Biochemist: The target is a ProQ/FINO family protein from Arsenophonus: LESPKPLKVGIGKDIRKMIAEKGLDIPNSQISTGLMAYTQTEAYQKSLVEFSSRFNLDGLVDGEVTDKQRERAKKKLDELQASK

The starting nanobody, numbered sequentially: QVQLVESGGGSVQAGGSLRLSCAASGRVSGILLMAWFRQAPGKERENVAVIFEFIGFTYYAESVKGRFTISRDNAKNTVYLQMNSLKPEDTAVYYCAAVSFGPYPSSKRDTFDYWGQGTQVTVSS

The predicted pose of the binder on its target:
């Protein structure tokens, strides 16, 4: 029941690096598809409106959510709510 | 340190379903991802599914894709593996495993930091 937090810009590269370091055989395309699906959820978009910081894989602050990015997230949320 | 305990294994006829649970305790706030592995007699241990704790991303091995679902209940610190349409080839000991940040940063590439004791799944034809 944890709510999402905004992810570091470029976190996909970090995910692929960690997966390789742990010897997992996960295709890059599946990583990209999963990350895209996750970031397009209503819950994730709400986090972009709510938080000012972005977080890396260790849960530490790594970057920020800009006003422009927050406005795009608000528009996306409106679209998601309209389709309910 | 993190302790992982699997449950839910057992015997089932081909085509049946089982739900495995992996309860995590200890310093669970440091867990980055959790995974299910399995090992059949005479074979090497293989990854079955992965769930990333922080971002909710999931991955499945091709042999189980569409039949198995990994999920998490944060309130119970528990990860599940729902196994549907089971086949005799799914017979194995299933292990829960976790990667954490912090004191175990230099494990070999194919080594997870924490492992459960395993739970047997037997699928008869």
């Amino acid at each position: 029941l944890e709510s999402p937090k905004p992810l570091k810009v470029g976190i996909g590269k970090d995910i692929r690096k960690m997966i390789a370091e742990k010897g997992l055989d996960i295709p890059n395309s599946q990583i990209s598809t999963g990350l895209m699906a996750y970031t397009q959820t209503e819950a994730y978009q709400k986090s972009l409106v709510e938080f000012s910081s972005r977080f890396n894989l260790d849960g530490l602050v790594d970057g920020e959510v800009t006003d422009k990015q927050r406005e795009r997230a608000k528009k996306k949320l409106d679209e998601l709510q309209a389709s309910k | 340190q993190v302790q992982l305990v699997e449950s839910g294994g057992g015997s089932v006829q081909a085509g049946g379903s089982l739900r495995l649970s992996c309860a995590a305790s200890g310093r669970v706030s440091g867990i980055l991802l959790m995974a299910w592995f399995r090992q059949a007699p005479g074979k090497e241990r293989e990854n079955v599914a992965v769930i990333f704790e922080f971002i909710g991303f999931t991955y499945y091995a091709e042999s189980v894709k569409g039949r198995f679902t990994i999920s998490r209940d944060n309130a119970k610190n528990t990860v599940y593996l729902q196994m549907n349409s089971l086949k005799p080839e799914d017979t194995a000991v299933y292990y829960c495993a976790a990667v954490s940040f912090g004191p175990y940063p230099s494990s070999k590439r194919d080594t997870f930091d924490y492992w459960g004791q395993g739970t047997q799944v037997t699928v008869s034809s």

All structures and outcomes here are model predictions, untested by experiment.

What do V50S, G56D and F101M do?

Structural biologist: Val50 and Gly56 in CDR2 only graze the target, while Phe101 in CDR3 rests on target Asp58. Computed binding goes down. No reliable pose emerges, so the cause is unclear.

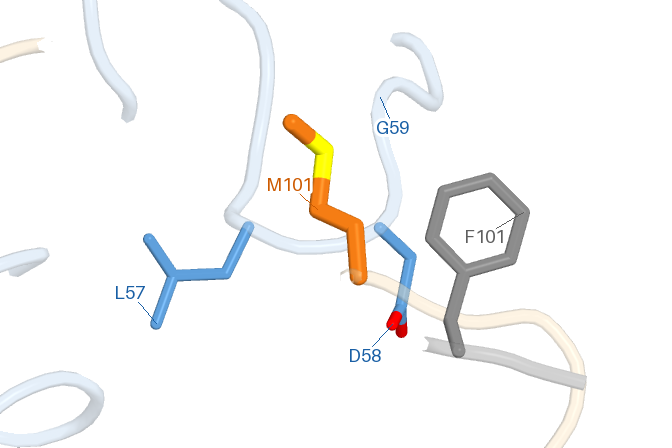
F101M near target Leu57, Asp58 and Gly59, with the old side chain gray, the new orange and the target blue. Throughout, dashed lines are the polar contacts of just the one model drawn; the discussion ignores those that don't recur across predictions.

Biochemist: And E53S with V99L?

Structural biologist: Glu53 brushes target Glu2, and Val99 leans on target Lys22. The predicted effect is negative, with no dependable pose. Leucine might crowd Lys22.

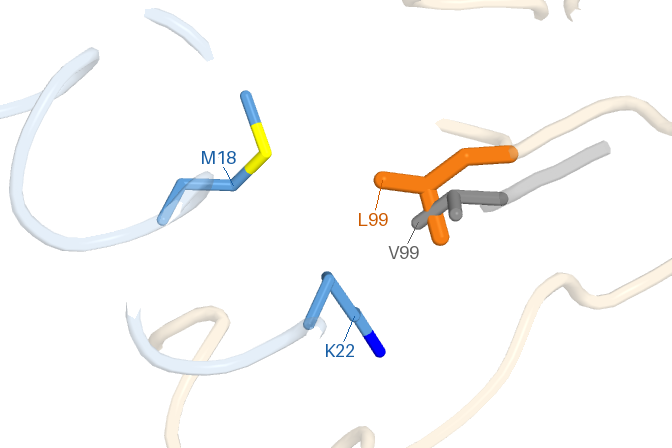
V99L near target Met18 and Lys22.

Biochemist: What about F54Y and Y59D?

Structural biologist: Phe54 touches target Gly59. Tyr59 hydrogen-bonds to the target's Asp25 backbone and lies against its Ile26 and Gln30. The mutant is inferior by the score, its placement uncertain. Aspartate probably lacks tyrosine's reach and may repel Asp25.

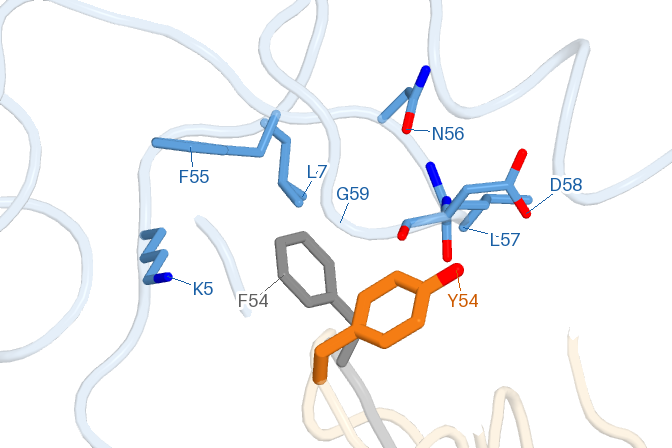
F54Y near target Leu7, Leu57 and Gly59.

Biochemist: L33G with F101L?

Structural biologist: Leu33 in CDR1 skims target Met18, and Phe101 meets target Asp58. Computed binding goes down, without a credible pose. Glycine could loosen CDR1.

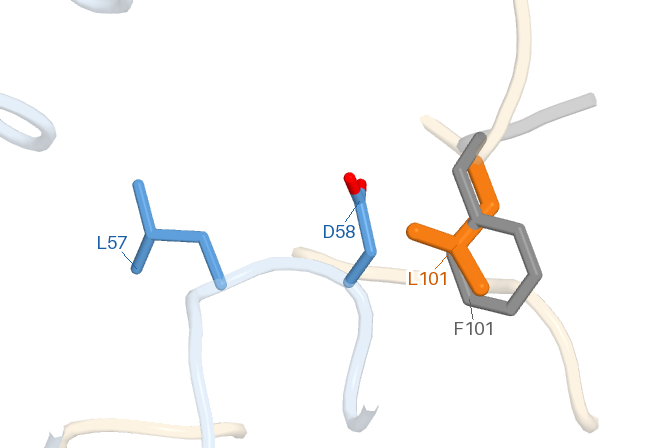
F101L near target Leu57 and Asp58.

Biochemist: How about F101W and P105R?

Structural biologist: Phe101 sits on target Asp58, while Pro105 has no lasting contact. The predicted effect is positive, making this the working design. Trp101 covers target Leu7 and Leu57, and Arg105 forms a salt bridge with target Asp58. Binder Gly102 and Ser106 add backbone hydrogen bonds. Both nonpolar burial and charge pairing plausibly help.

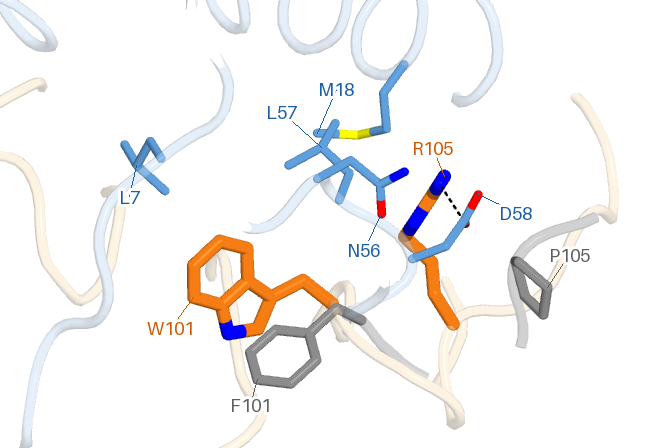
F101W and P105R near target Leu7, Leu57 and Asp58.

Biochemist: What happens with I55T, S107W and D113S?

Structural biologist: Ile55 nestles against target Gly34, Leu35 and Tyr38, Ser107 has no steady partner, and Asp113 forms a salt bridge with target Lys22. Computed binding goes down sharply, and no pose is trustworthy. Weakening a hydrophobic contact while removing a charge pair may be too costly.

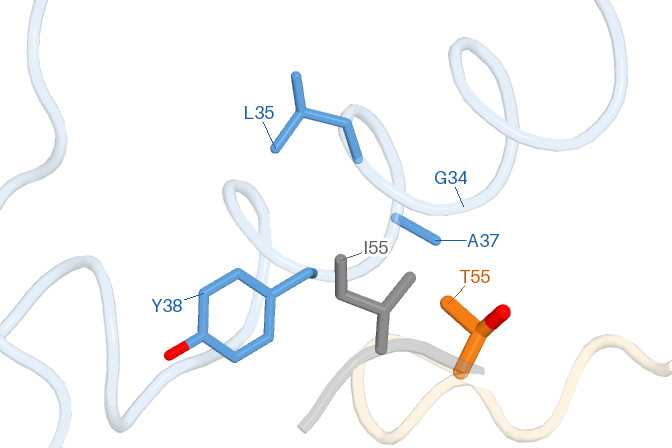
I55T near target Gly34, Leu35 and Tyr38.

Biochemist: And L32F with S106G?

Structural biologist: Leu32 contacts target Met18, and the Ser106 backbone hydrogen-bonds to target Lys22. Computed binding is about level, so the working design stays. Phe32 also reaches target Ile15, and Gly106 keeps the bond, which needs no side chain.

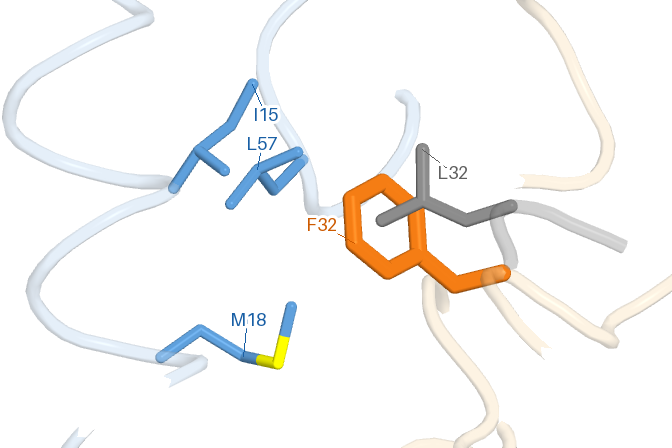
L32F near target Ile15, Met18 and Leu57.

Biochemist: F52L, S106R and D110Y?

Structural biologist: Phe52 lies on target Ile15 and Ile19, while Ser106 and Asp110 bond through their backbones to target Lys22 and Glu21, respectively. The mutant is inferior by the score. Tyr110 keeps its bond, but Leu52 loses steady contact, Arg106 merely brushes Lys22, and binder Tyr59 slips off target Ile26 and Pro27. Any of these losses could be responsible.

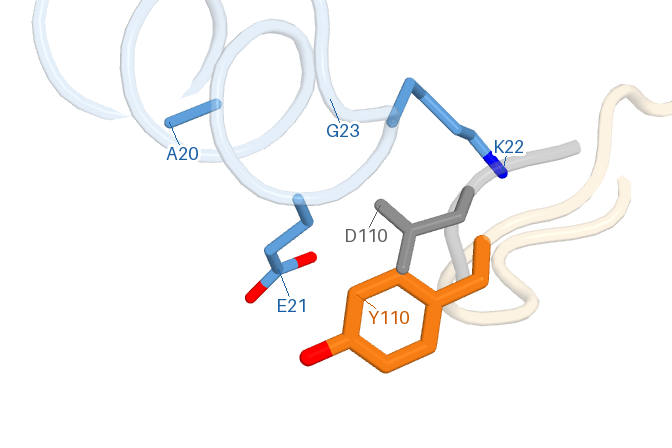
D110Y near target Glu21, Lys22 and Gly23.

Biochemist: What do F54N and F57Y give?

Structural biologist: Phe54 now rests on target Tyr38, and Phe57 on target Ile26, Gln30 and Ile31. The predicted effect is negative, with the pose unresolved. Added polarity may suit this largely oily surface poorly.

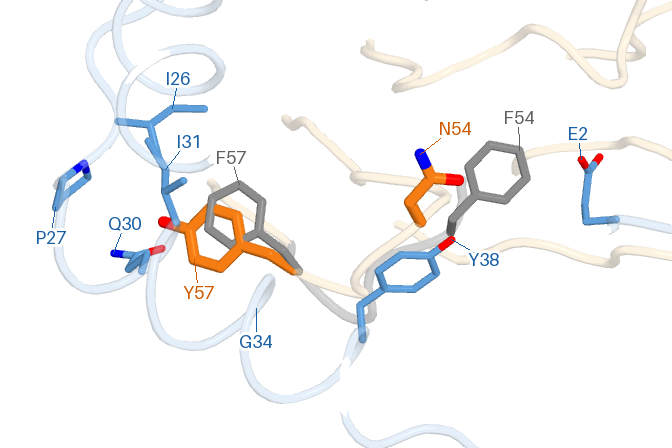
F57Y and F54N near target Ile26, Gln30, Ile31 and Tyr38.

Biochemist: How do G56D, W101K and D110Y fare?

Structural biologist: Gly56 has no stable contact, Trp101 covers target Leu7 and Leu57, and Asp110 pairs backbones with target Glu21. Computed binding goes up substantially, and this becomes the working design. Asp56 grazes target Tyr38, Lys101 lies against target Asp58, and Tyr110 retains the backbone bond. Binder Phe54 trades Tyr38 for target Ile15 and Leu57. Placing lysine near Asp58 and removing an acid near Glu21 may improve the charge match, though no mutation is isolated.

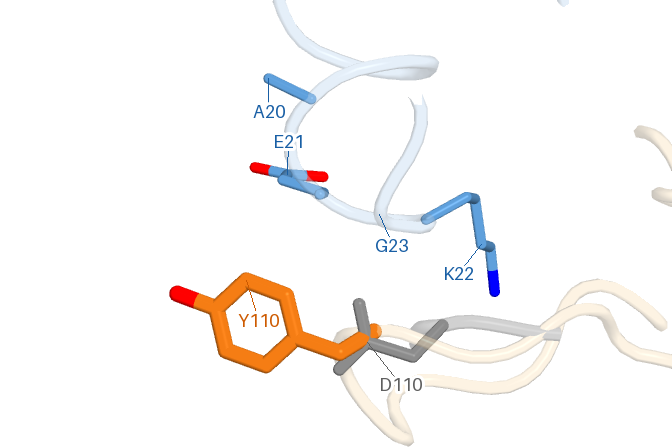
D110Y near target Ala20, Glu21, Lys22 and Gly23.

Biochemist: What about F52Y, T111W and D113E?

Structural biologist: Phe52 sits among target Ile15, Ile19, Ile26 and Ile31. Thr111 lightly touches target Lys22, Asp113's salt-bridge partner. The predicted effect is strongly negative, leaving no convincing pose. A hydroxyl among isoleucines, or extra bulk beside Lys22, could explain it.

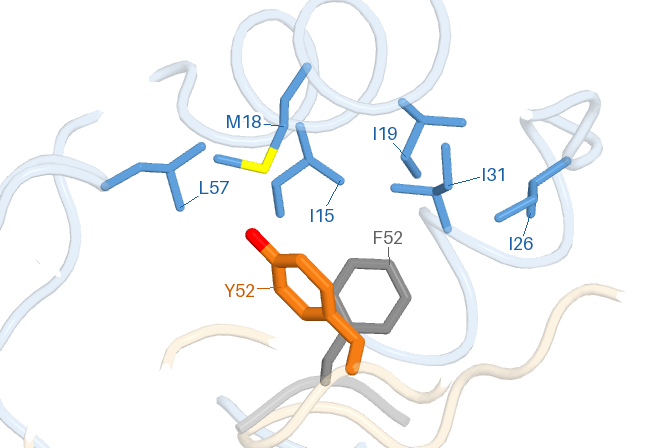
F52Y near target Ile15, Ile19, Ile26 and Ile31.

Biochemist: And F52L with F54L?

Structural biologist: Phe52 contacts those four isoleucines. Phe54 touches target Ile15 and Leu57, its backbone bonding to target Tyr38. The mutant is superior by the score and becomes the working design. Leu52 keeps only Ile15, while Leu54 meets target Leu7 and Leu57 and retains the bond. Binder Leu33, Val50 and Ile55 gain hydrophobic contacts, so smaller side chains may let their neighbors settle closer. F52L also appears in an inferior mutant, so context seems to matter.

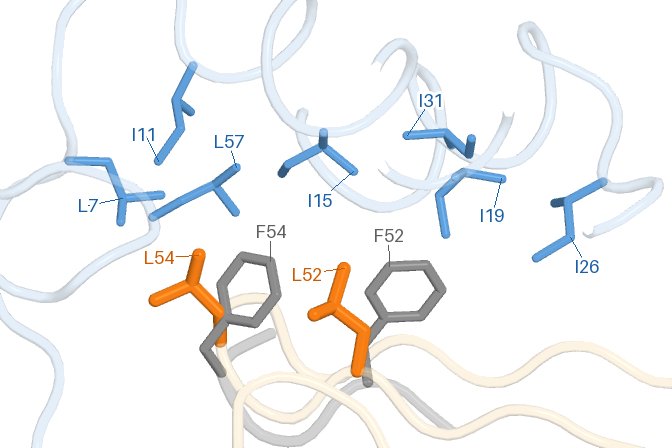
F54L and F52L near target Leu7, Ile15 and Leu57.

Biochemist: L32A and F57Y?

Structural biologist: Leu32 spans target Met18 and Leu57, and Phe57 lies on target Ile26, Gln30 and Ile31. Computed binding goes down. Ala32 scarcely reaches Met18, while Tyr57 keeps its contacts and hydrogen-bonds to Gln30. Lost packing may outweigh that bond, though both mutants carrying Tyr57 are inferior, so it may share the blame.

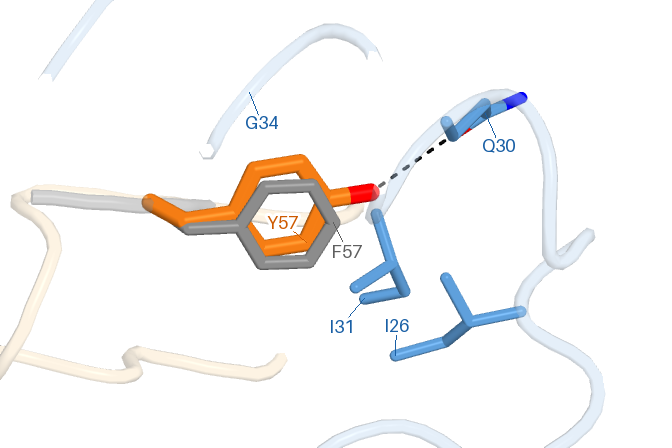
F57Y near target Ile26, Gln30 and Ile31.

Biochemist: What comes of R109W and Y110N?

Structural biologist: Arg109 skims target Glu21, while Tyr110 pairs with that residue's backbone and touches target Gly23. The predicted effect is neutral, and neither is kept. Trp109 rests on target Ala20 and Glu21, and Asn110 keeps the backbone pairing and bonds to Gly23. This edge seems tolerant of varied side chains.

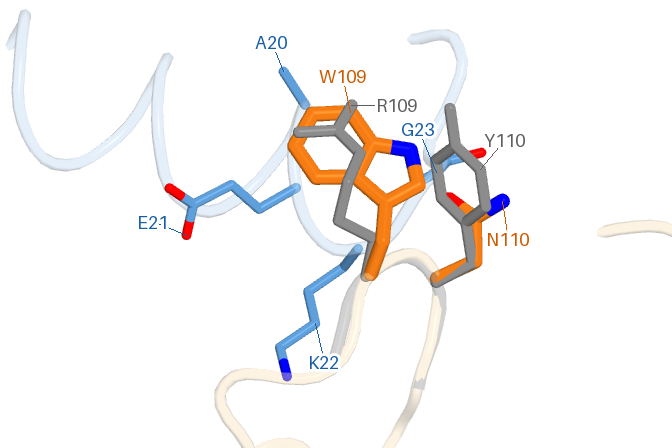
Y110N and R109W near target Ala20, Glu21 and Gly23.

Biochemist: And D56S with S106E?

Structural biologist: Asp56 now leans on target Tyr38, and Ser106 bonds to target Lys22. Computed binding hardly changes, so the working design stands. Ser56 only brushes Tyr38, and Glu106 keeps the backbone bond without adding a salt bridge. The charge at 56 appears dispensable.

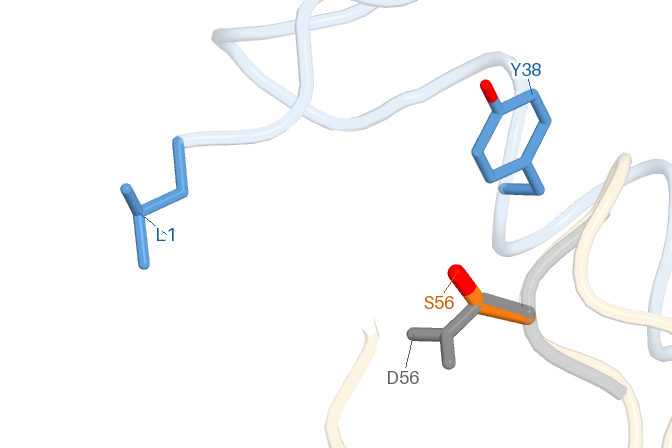
D56S near target Leu1 and Tyr38.

Biochemist: How about L33Q and T111I?

Structural biologist: Leu33 fits against target Met18 and Leu24, and Thr111's backbone bonds to target Lys22. The mutant is far inferior by the score, with no reliable pose. Glutamine may disrupt the nonpolar patch, or isoleucine may disturb the loop beside Lys22.

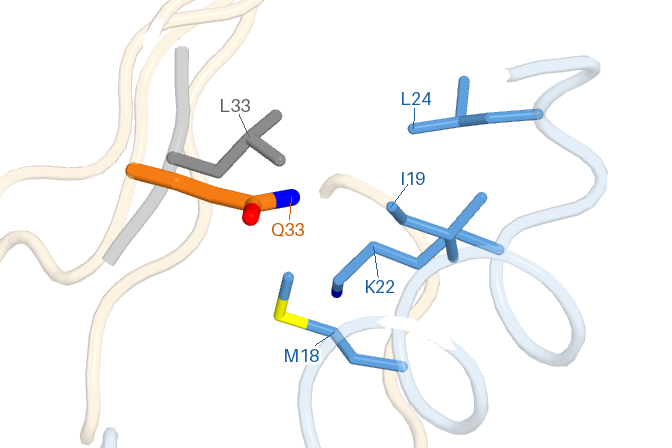
L33Q near target Met18, Lys22 and Leu24.

Biochemist: Y59M with R109Y?

Structural biologist: Tyr59 bonds to the target's Asp25 backbone and touches its Ile26, while Arg109 grazes target Glu21. Computed binding goes down steeply. Met59 contacts target Ile19 and Ile26, and Tyr109 rests on Glu21, but binder Leu33 and Val50 lose packing. Methionine cannot supply the hydroxyl's hydrogen bond, which may hold CDR2 in place.

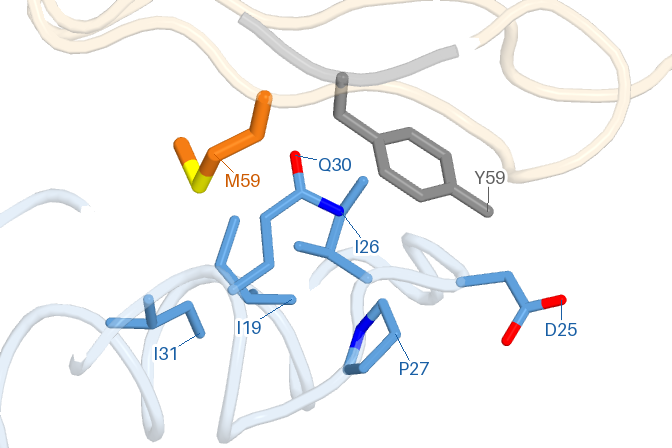
Y59M near target Ile19, Asp25 and Ile26.

Biochemist: And Y59M with G102Y and Y110F?

Structural biologist: Tyr59 holds target Asp25 and Ile26, Gly102's backbone bonds to target Asp58, and Tyr110 meets target Glu21 and Gly23. The predicted effect is heavily negative. Phe110 keeps its contacts, but Met59 again lacks the Asp25 bond and Tyr102 finds no steady partner. The pose shifts, and binder Leu32 and Leu33 lose packing, probably because two anchoring bonds are gone.

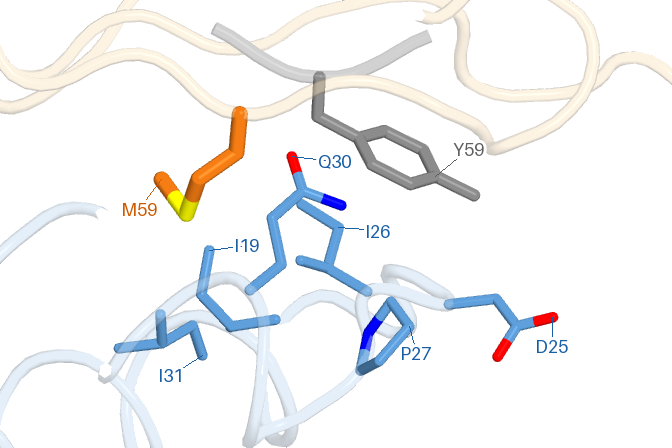
Y59M near target Asp25, Ile26 and Gln30.

Biochemist: Which design is best overall?

Structural biologist: The one carrying F52L, F54L, G56D, F101K, P105R and D110Y. It is far superior to the start by the score, with a confidently predicted interface: QVQLVESGGGSVQAGGSLRLSCAASGRVSGILLMAWFRQAPGKERENVAVILELIDFTYYAESVKGRFTISRDNAKNTVYLQMNSLKPEDTAVYYCAAVSKGPYRSSKRYTFDYWGQGTQVTVSS

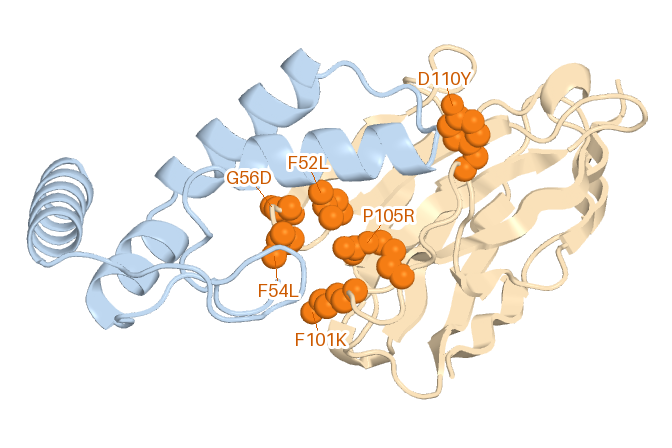
The final complex, with the target pale blue, the binder pale orange and the mutated side chains as orange spheres.

Biochemist: So what does this target want from a binder?

Structural biologist: The predictions favor nonpolar side chains at binder positions 32, 33, 50, 52, 54, 55 and 57, covering target Leu7, Ile15, Met18, Leu24, Ile26, Ile31, Tyr38 and Leu57. Bigger is not always better, since leucines at 52 and 54 together outdo phenylalanines. Binder Tyr59 looks worth keeping for its bond to the target's Asp25 backbone.

In CDR3, they favor Lys101 and Arg105 beside target Asp58, glycine at 102, and backbone bonds from 106, 110 and 111 to target Glu21 and Lys22. Binder positions 56, 106, 109 and 110 accept some variety.

They disfavor polar or very small residues in the hydrophobic patch, and replacing binder Tyr59, Thr111 or Asp113, although Asp113 has no steady contact in the final model. Because mutations always come in groups, each single-position preference remains an inference.